Q: The target is a DUF4258 domain-containing protein from Candidatus Taylorbacteria, or possibly one domain of it: MKLRFSYHCQFRLYERKIDIDHIKKAIIVPDIKQDVSEGRTKVQKKIGEKIIKVVYYKSTYKDKKEEYNIITAYYL

The starting binder is an antibody Fv, numbered sequentially along each chain: VH: QVQLQESGGDLVKPGGSLRLSCAASGFTSSRSVDNWVRQAPGKGLEWLSSISSSGGTTNYADSVKGRFTISRDNAKNSLYLQMNSLRAEDTAVYYCARWEFDDPDDELSAYWGQGTLVTVSS VL: QSALTQPPSASGSPGQSVTISCTGTSSDDDYDNQISWYQQHPGKAPKLMIYEVSKRPSGVPDRFSGSKSGNTASLTVSGLQAEDEADYFCSSLDVNFRIVFGGGTKLTVL

The predicted pose of the binder on its target:
Amino acid sequence: MKLRFSYHCQFRLYERKIDIDHIKKAIIVPDIKQDVSEGRTKVQKKIGEKIIKVVYYKSTYKDKKEEYNIITAYYL
Amino acid sequence: QVQLQESGGDLVKPGGSLRLSCAASGFTSSRSVDNWVRQAPGKGLEWLSSISSSGGTTNYADSVKGRFTISRDNAKNSLYLQMNSLRAEDTAVYYCARWEFDDPDDELSAYWGQGTLVTVSS
Amino acid sequence: QSALTQPPSASGSPGQSVTISCTGTSSDDDYDNQISWYQQHPGKAPKLMIYEVSKRPSGVPDRFSGSKSGNTASLTVSGLQAEDEADYFCSSLDVNFRIVFGGGTKLTVL
């Protein structure tokens, strides 16, 4: 799985102290998954005492790998 | 225009301490990350530390972790680097750098100070 | 402490193009590091030329361009001018907000 971030998104995750491995877990094995408009997907996962929500969209890059473009992530 | 100005560079003995300051003028922004970067004489750039705009999140290079502490004072629009347990290999020009961007534009602006020289020598 | 490899020097004649490479030693298939390029003239602070692999800040001429293929990022300077003679550093920002600089490339304009 390949994650991609804009610089702006990455700053937001830094401010929010988001654990990137929690983003991966929420995408791989979500507790809740919801496809929404513009090809975006919302996922939610409980990890220990925290609940993470991630919004992303998928794209296919030239080398046939799926890319997960992270729009936002936050703990509830 | 944003201008950054470092101060506090000095000659210190090994094991000593020094506090660097970086004053920003020209604007304030809640969407910035501030950094300290150093450059030993005739050498390349080495990132040392970053601090989030709120001051709540910090990160350090392994070479300085435990010895250096980054902090900021948003009311004074100032950035600090507390350096303890200084060593000869810490001799360098120390730059502060601020990365800013506006959400709608996604454009990154990077501002650098002129640098302040720290010399660690017996 | 650099995990990024750059050639120590590069050169070109006025009006030509030169490409400077920046090769990472990490092959993390899960993340793309953010890649930036800085220009530094002697005695001056670095100046940001490229961020997010290929984006130019306002005020940077469009003859500076960035790209990435696999584990190698490239800075291309076209239409070389005398003022382009400087040191050029790549940097990477990983997902944990750690930053690494390459060792730098001295660009000479012949």

Where do they meet?

A: Mainly along the target helix carrying Tyr7, Gln10, Phe11, Tyr14 and Glu15. VL also reaches the target's N-terminal strand, Phe5, Ile20 and Lys24. Residues without a VH or VL label are the target's. Every structure and outcome here is computed, with nothing measured in an assay.

Q: VH Ser54 hydrogen-bonds to Glu15. Does VH Ser54→Ala give better affinity than the starting design has?

A: No, predicted affinity is about equal, so the start remains the working design. Alanine makes no steady contact, but neighbouring serines may suffice to hold Glu15.

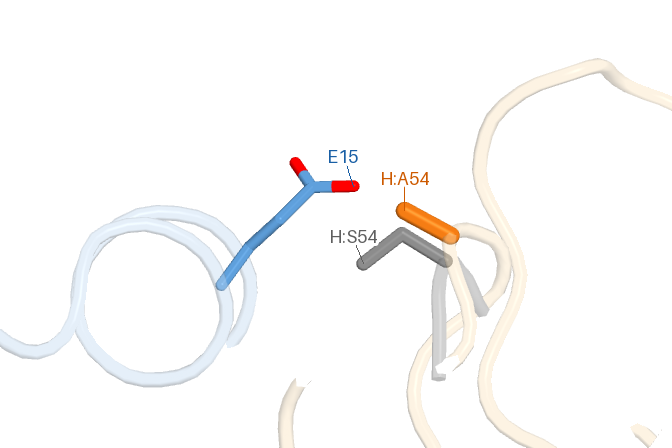
VH Ser54→Ala beside Glu15, with the old side chain gray, the new one orange and the target blue. The close-ups each come from a single predicted structure, whose polar contacts are dashed; a bond that most other predictions lack is treated as absent in the text.

Q: VH Ser50 and VH Thr57 hydrogen-bond to Tyr14, the threonine also touching Lys17, and VL Leu93 rests against Tyr7 and Gln10. Does VH Ser50→Asp + VH Thr57→Arg + VL Leu93→Asn improve affinity?

A: No, predicted affinity drops sharply, and no reliable binding mode emerges. Crowding two charges around Tyr14 could hurt, as could losing leucine's nonpolar surface.

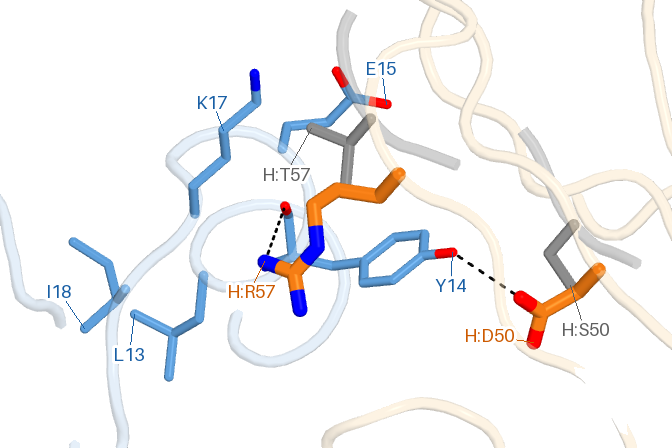
VH Ser50→Asp and VH Thr57→Arg near Tyr14, Glu15 and Lys17.

Q: VL Gln34 bonds to Phe5's backbone and touches Tyr7, while VL Val95 lies against Phe5 and Ile20. Does VL Gln34→Val + VL Val95→Ser weaken or strengthen the association?

A: It weakens it greatly in the model, leaving the placement uncertain. Valine's side chain cannot hydrogen-bond and serine offers little hydrophobic surface, so either edit could be responsible.

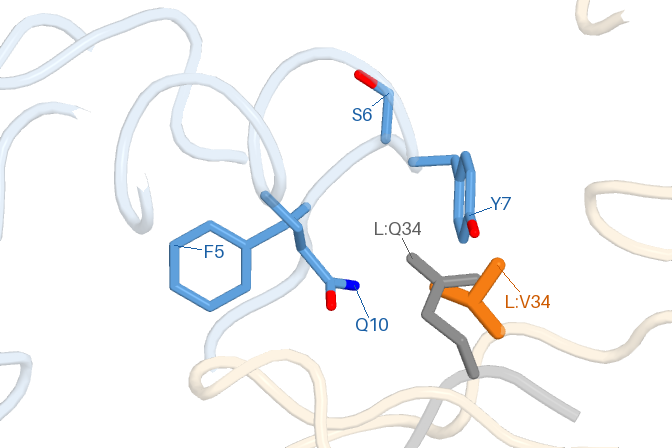
VL Gln34→Val with Phe5, Tyr7 and Gln10.

Q: VH Gly56 bonds to Lys17 through its backbone, VH Asp102 has no steady partner, and VL Glu52 touches Ser6 and Tyr7. Does VH Gly56→Ser + VH Asp102→Gln + VL Glu52→Asp help, or is it a liability?

A: It improves predicted binding and becomes the working design. VH Ser56 adds a hydrogen bond to Glu15's backbone, VL Asp52 keeps one to Tyr7's backbone, and VH Gln102 makes no lasting contact. The added bond may help, though no edit is isolated.

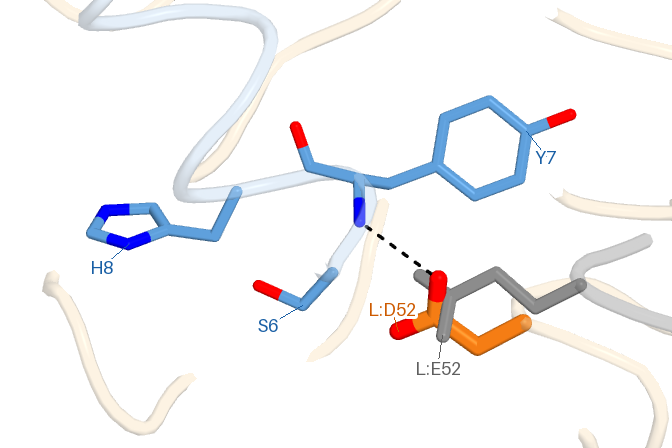
VL Glu52→Asp beside Ser6, Tyr7 and His8.

Q: VH Ser53 bonds to Glu15, VL Asp30 pairs with Leu3's backbone and forms a salt bridge with Lys24, and VL Asp52 holds Tyr7. Would VH Ser53→His + VL Asp30→Trp + VL Asp52→Leu compromise the binder's hold?

A: Yes, severely, according to the prediction, which finds no convincing arrangement. Three small polar groups give way to bulkier ones, plausibly costing both hydrogen bonds and the salt bridge.

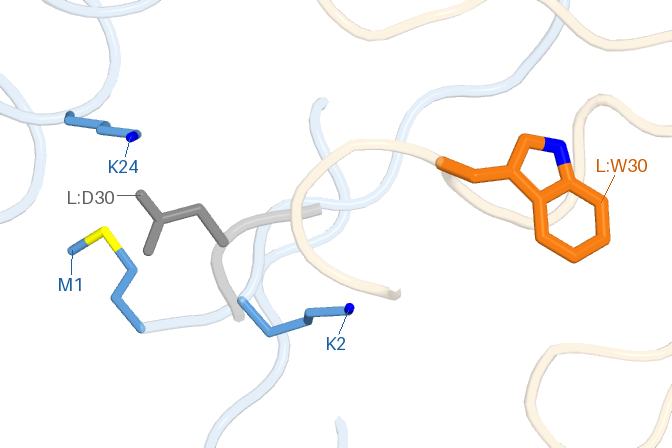
VL Asp30→Trp, overlaid on the earlier pose, near Met1, Lys2 and Lys24.

Q: VL Asp28 has no steady contact, VL Asp29 grazes Met1 and Lys2, and VL Tyr31 now leans on Lys24. What does VL Asp28→Asn + VL Asp29→Pro + VL Tyr31→Pro do to the strength of the complex?

A: The modelled complex is far weaker, its geometry unresolved. Two prolines may distort CDR-L1, which also loses negative charge near the target's lysines.

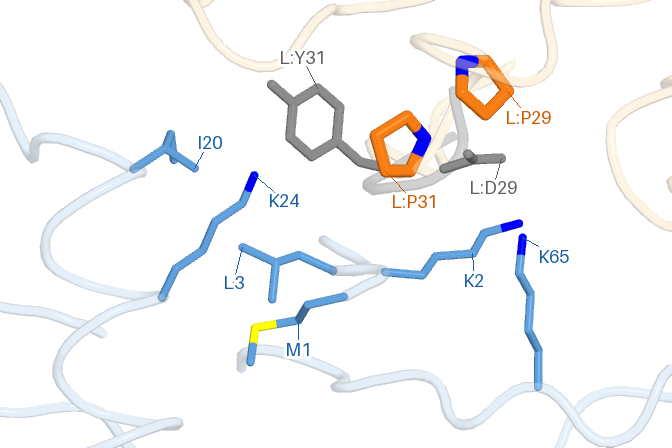
VL Asp29→Pro and VL Tyr31→Pro near Lys2, Leu3 and Lys24.

Q: VH Ser53 bonds to Glu15, VL Asp32 forms salt bridges with Lys2 and Arg4, and VL Phe97 contacts Gln10, Phe11 and Tyr14. Does VH Ser53→His + VL Asp32→Val + VL Phe97→Leu give better affinity?

A: No, far poorer predicted affinity, with no trustworthy docking. Removing a hydroxyl, a charge and an aromatic ring together leaves several possible causes.

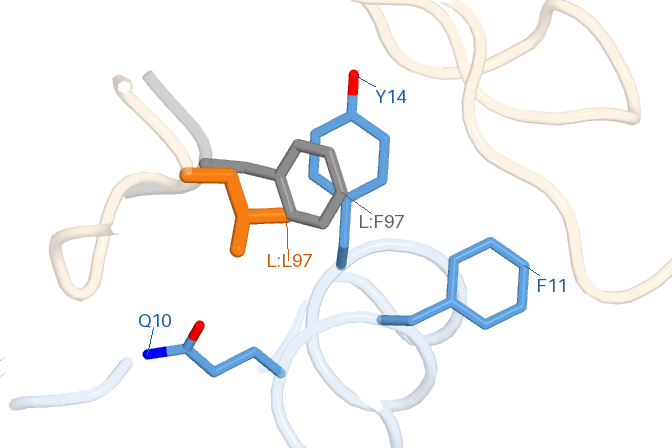
VL Phe97→Leu with Gln10, Phe11 and Tyr14.

Q: VH Val33 sits against Phe11 and Tyr14, VH Ser56 bonds to Glu15 and Lys17, and VL Asp52 to Tyr7. Tell me whether VH Val33→Phe + VH Ser56→Glu + VL Asp52→Asn improves affinity.

A: No, computed affinity falls steeply. VL Asn52 still holds Tyr7, but VH Phe33 touches only Phe11 and VH Glu56 has no steady partner. VH Ser50 and VH Ser52 also lose contacts. The ring may push CDR-H2 away, or the glutamate may repel Glu15.

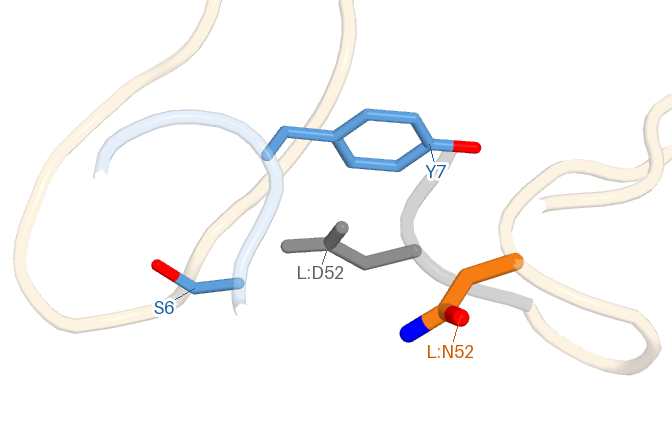
VL Asp52→Asn beside Ser6 and Tyr7.

Q: Again VH Val33, against Phe11 and Tyr14: does VH Val33→Tyr alone weaken or strengthen the association?

A: It weakens it in the prediction. Tyrosine keeps Phe11 and bonds to Glu15, but loses Tyr14, and several CDR-H2 contacts disappear. As with phenylalanine, a ring seems too bulky here.

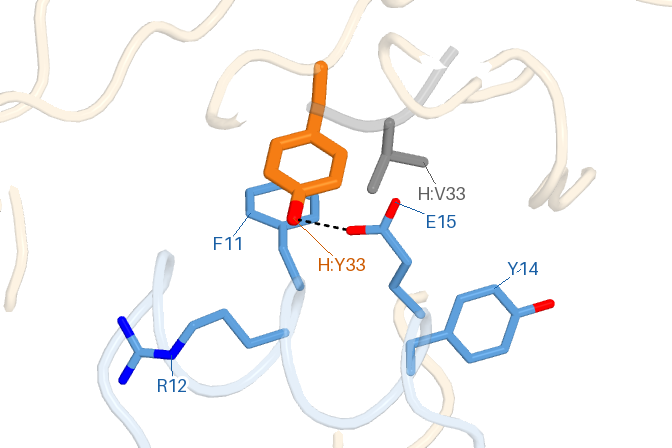
VH Val33→Tyr among Phe11, Tyr14 and Glu15.

Q: VH Trp99 lies against Phe11, while VH Pro104 and VL Ile35 have no steady target contact. Is VH Trp99→Ala + VH Pro104→Ser + VL Ile35→His an improvement or a liability?

A: A predicted liability. VH Ala99 touches Tyr7 instead, the other two remain uninvolved, and CDR-H2 loses bonds to Glu15. Removing the large ring may loosen the packing, though the other edits could reshape their loops.

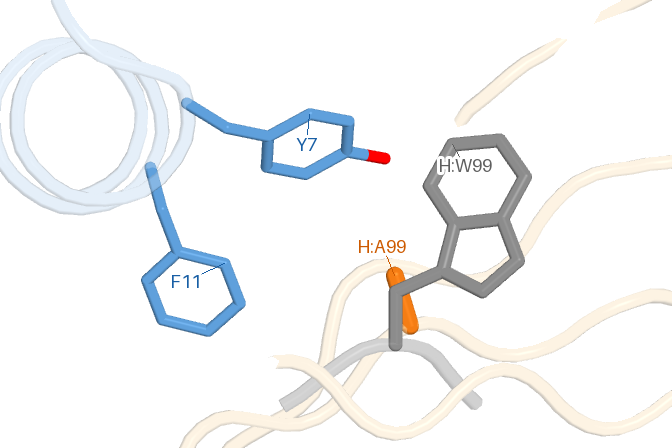
VH Trp99→Ala with Tyr7 and Phe11.

Q: VH Thr57 holds Tyr14 and touches Lys17, while VL Gln34 bonds to Phe5's backbone and touches Ser6 and Tyr7. Would VH Thr57→Ser + VL Gln34→Arg compromise the hold?

A: Unlikely; the hold is predicted to tighten, and this becomes the working design. VH Ser57 bonds to Tyr14 through both backbone and hydroxyl. VL Arg34 keeps Phe5 and Tyr7 and adds a hydrogen bond to Gln10. Its longer reach may matter, but the credit cannot be divided.

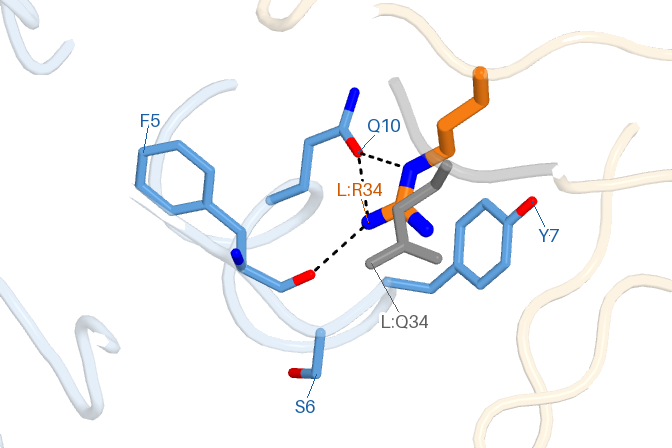
VL Gln34→Arg with Phe5, Tyr7 and Gln10.

Q: VL Val95 touches Phe5 and Ile20, and its backbone bonds to Gln10. What does VL Val95→Ile do to the strength of the complex?

A: Nothing notable in the model, so it is not kept. Isoleucine preserves those contacts and also presses on Gln10, but one extra carbon apparently adds little.

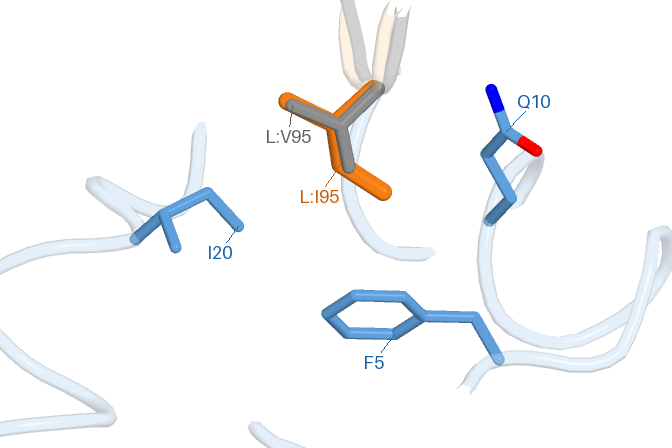
VL Val95→Ile among Phe5, Gln10 and Ile20.

Q: VH Ser32 only brushes Phe11. Does VH Ser32→Gly give better affinity?

A: No, expected affinity is about equal, and serine stays. Glycine brushes Phe11 too, suggesting that the side chain contributes little.

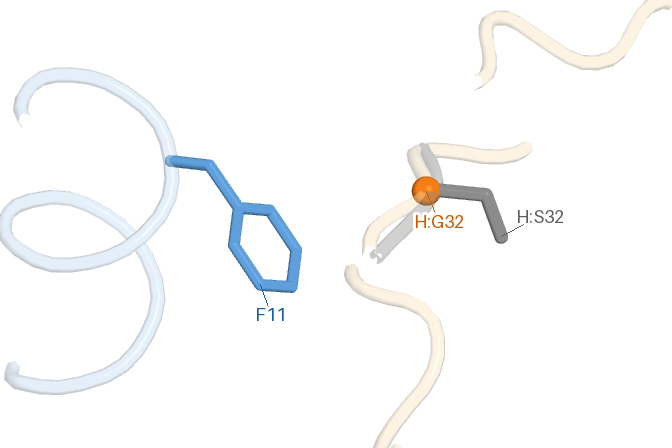
VH Ser32→Gly near Phe11.

Q: VH Ser30 skims Phe11, VL Tyr31 now only grazes Lys2, Leu3 and Phe5, and VL Val95 touches Phe5 and Ile20. Does VH Ser30→Asp + VL Tyr31→Val + VL Val95→Ile improve affinity?

A: Yes, predicted affinity improves, and the working design takes all three. VL Val31 settles against Leu3 and Phe5, VL Ile95 again adds packing on Gln10, and VH Asp30 stays peripheral. Since isoleucine alone was neutral, the compact valine is a plausible contributor, though it is not isolated.

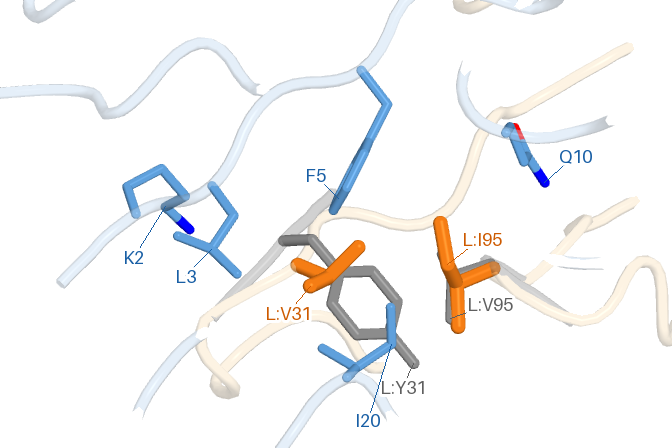
VL Tyr31→Val and VL Val95→Ile with Leu3, Phe5, Gln10 and Ile20.

Q: VL Ile95 contacts Phe5, Gln10 and Ile20. Does VL Ile95→Tyr weaken or strengthen the association?

A: It strengthens the modelled association and enters the working design. Tyrosine keeps Phe5, Ile20 and the backbone bond to Gln10, reaches Leu13, and hydrogen-bonds to Ile18's backbone. Its ring probably fills the hydrophobic patch while its hydroxyl finds a partner at the edge. VL Asp28 also gains a salt bridge with Lys24.

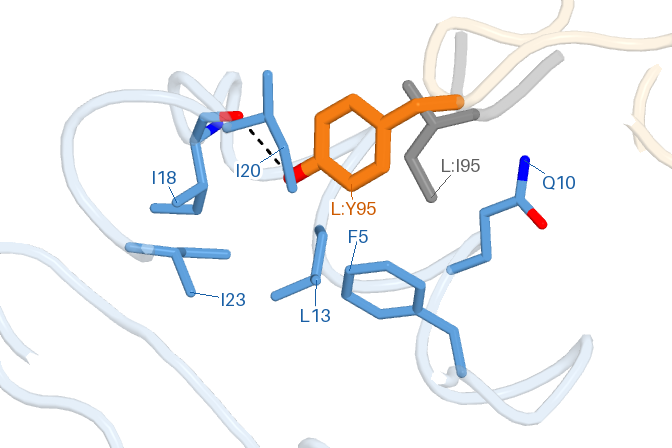
VL Ile95→Tyr among Phe5, Leu13, Ile18 and Ile20.

Q: VH Ser56 bonds to Glu15 and Lys17, VL Asp30 engages Met1, Leu3 and Lys24, and VL Phe97 meets Gln10, Phe11 and Tyr14. Does VH Ser56→Phe + VL Asp30→Asn + VL Phe97→Arg help, or is it a liability?

A: It is a major predicted liability, yielding no dependable structure of the complex. A lost hydroxyl, a lost salt bridge or a charge placed among aromatic rings could each contribute.

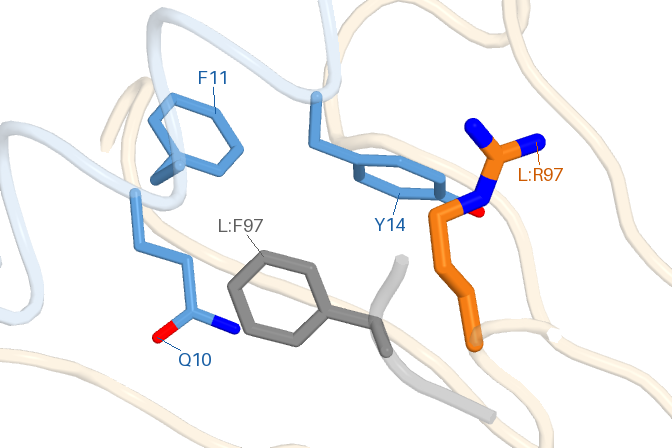
VL Phe97→Arg, overlaid on the earlier pose, with Gln10, Phe11 and Tyr14.

Q: VL Tyr95 covers Phe5, Leu13 and Ile20 and bonds to Gln10 and Ile18. Would VL Tyr95→Asn compromise the hold?

A: Yes, the computed hold loosens greatly. Asparagine retains only Ile20, which VL Val31 stops touching. A short polar side chain likely leaves the patch unfilled, consistent with the earlier design containing serine here.

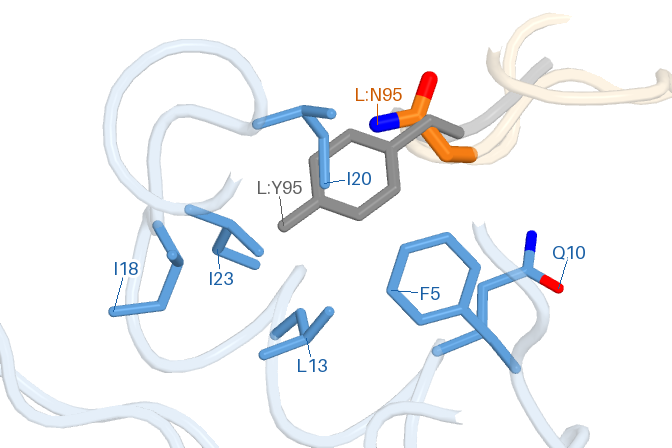
VL Tyr95→Asn among Phe5, Leu13, Ile18 and Ile20.

Q: VH Arg31 lies against His8 and Phe11, and VL Phe97 against Gln10, Phe11 and Tyr14. What does VH Arg31→Tyr + VL Phe97→Tyr do to the strength of the complex?

A: It weakens it in the prediction. Both tyrosines keep those contacts, and VL Tyr97 adds a bond to Phe11's backbone, so the contacts do not explain the loss.

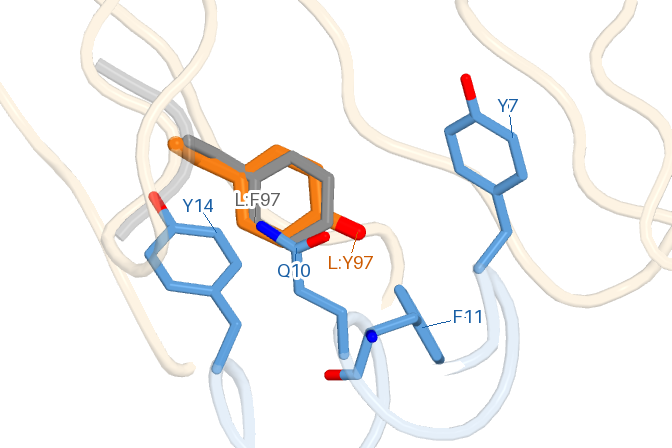
VL Phe97→Tyr with Gln10, Phe11 and Tyr14.

Q: Which design is best overall?

A: The working design that gained VL Tyr95, predicted with a confident interface and far better binding than the start. It carries VH Ser30→Asp + VH Gly56→Ser + VH Thr57→Ser + VH Asp102→Gln + VL Tyr31→Val + VL Gln34→Arg + VL Glu52→Asp + VL Val95→Tyr.

Its sequence is: VH: QVQLQESGGDLVKPGGSLRLSCAASGFTSDRSVDNWVRQAPGKGLEWLSSISSSGSSTNYADSVKGRFTISRDNAKNSLYLQMNSLRAEDTAVYYCARWEFQDPDDELSAYWGQGTLVTVSS VL: QSALTQPPSASGSPGQSVTISCTGTSSDDDVDNRISWYQQHPGKAPKLMIYDVSKRPSGVPDRFSGSKSGNTASLTVSGLQAEDEADYFCSSLDYNFRIVFGGGTKLTVL

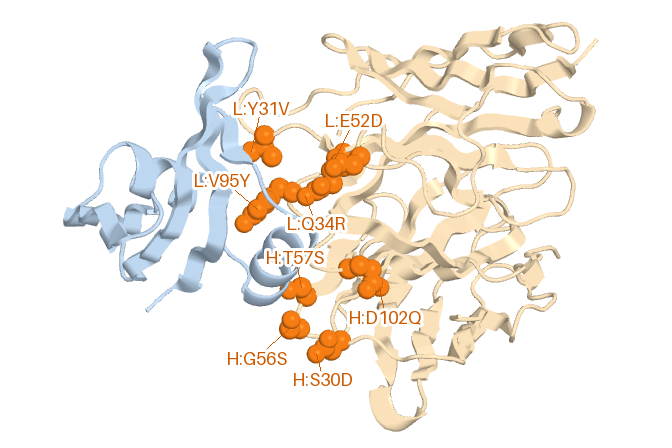
The final complex, target pale blue and binder pale orange, with side chains that differ from the start as orange spheres.

Q: What does this target want from a binder?

A: Single edits give the clearest evidence: the predictions favor tyrosine at VL 95, covering Phe5, Leu13 and Ile20, and compact valine at VH 33, against Phe11 and Tyr14.

Combined edits suggest the rest. The models favor small hydroxyl side chains at VH 56 and 57 for the backbone of Tyr14 and Glu15, and a long hydrogen-bond donor at VL 34 for Phe5 and Gln10. They also favor phenylalanine at VL 97 against the helix, valine at VL 31 beside Leu3, and CDR-L1 aspartates facing Lys2 and Lys24.

They disfavor short polar residues at VL 95 and rings at VH 33 and, less certainly, bulky CDR-H2 replacements and prolines in CDR-L1.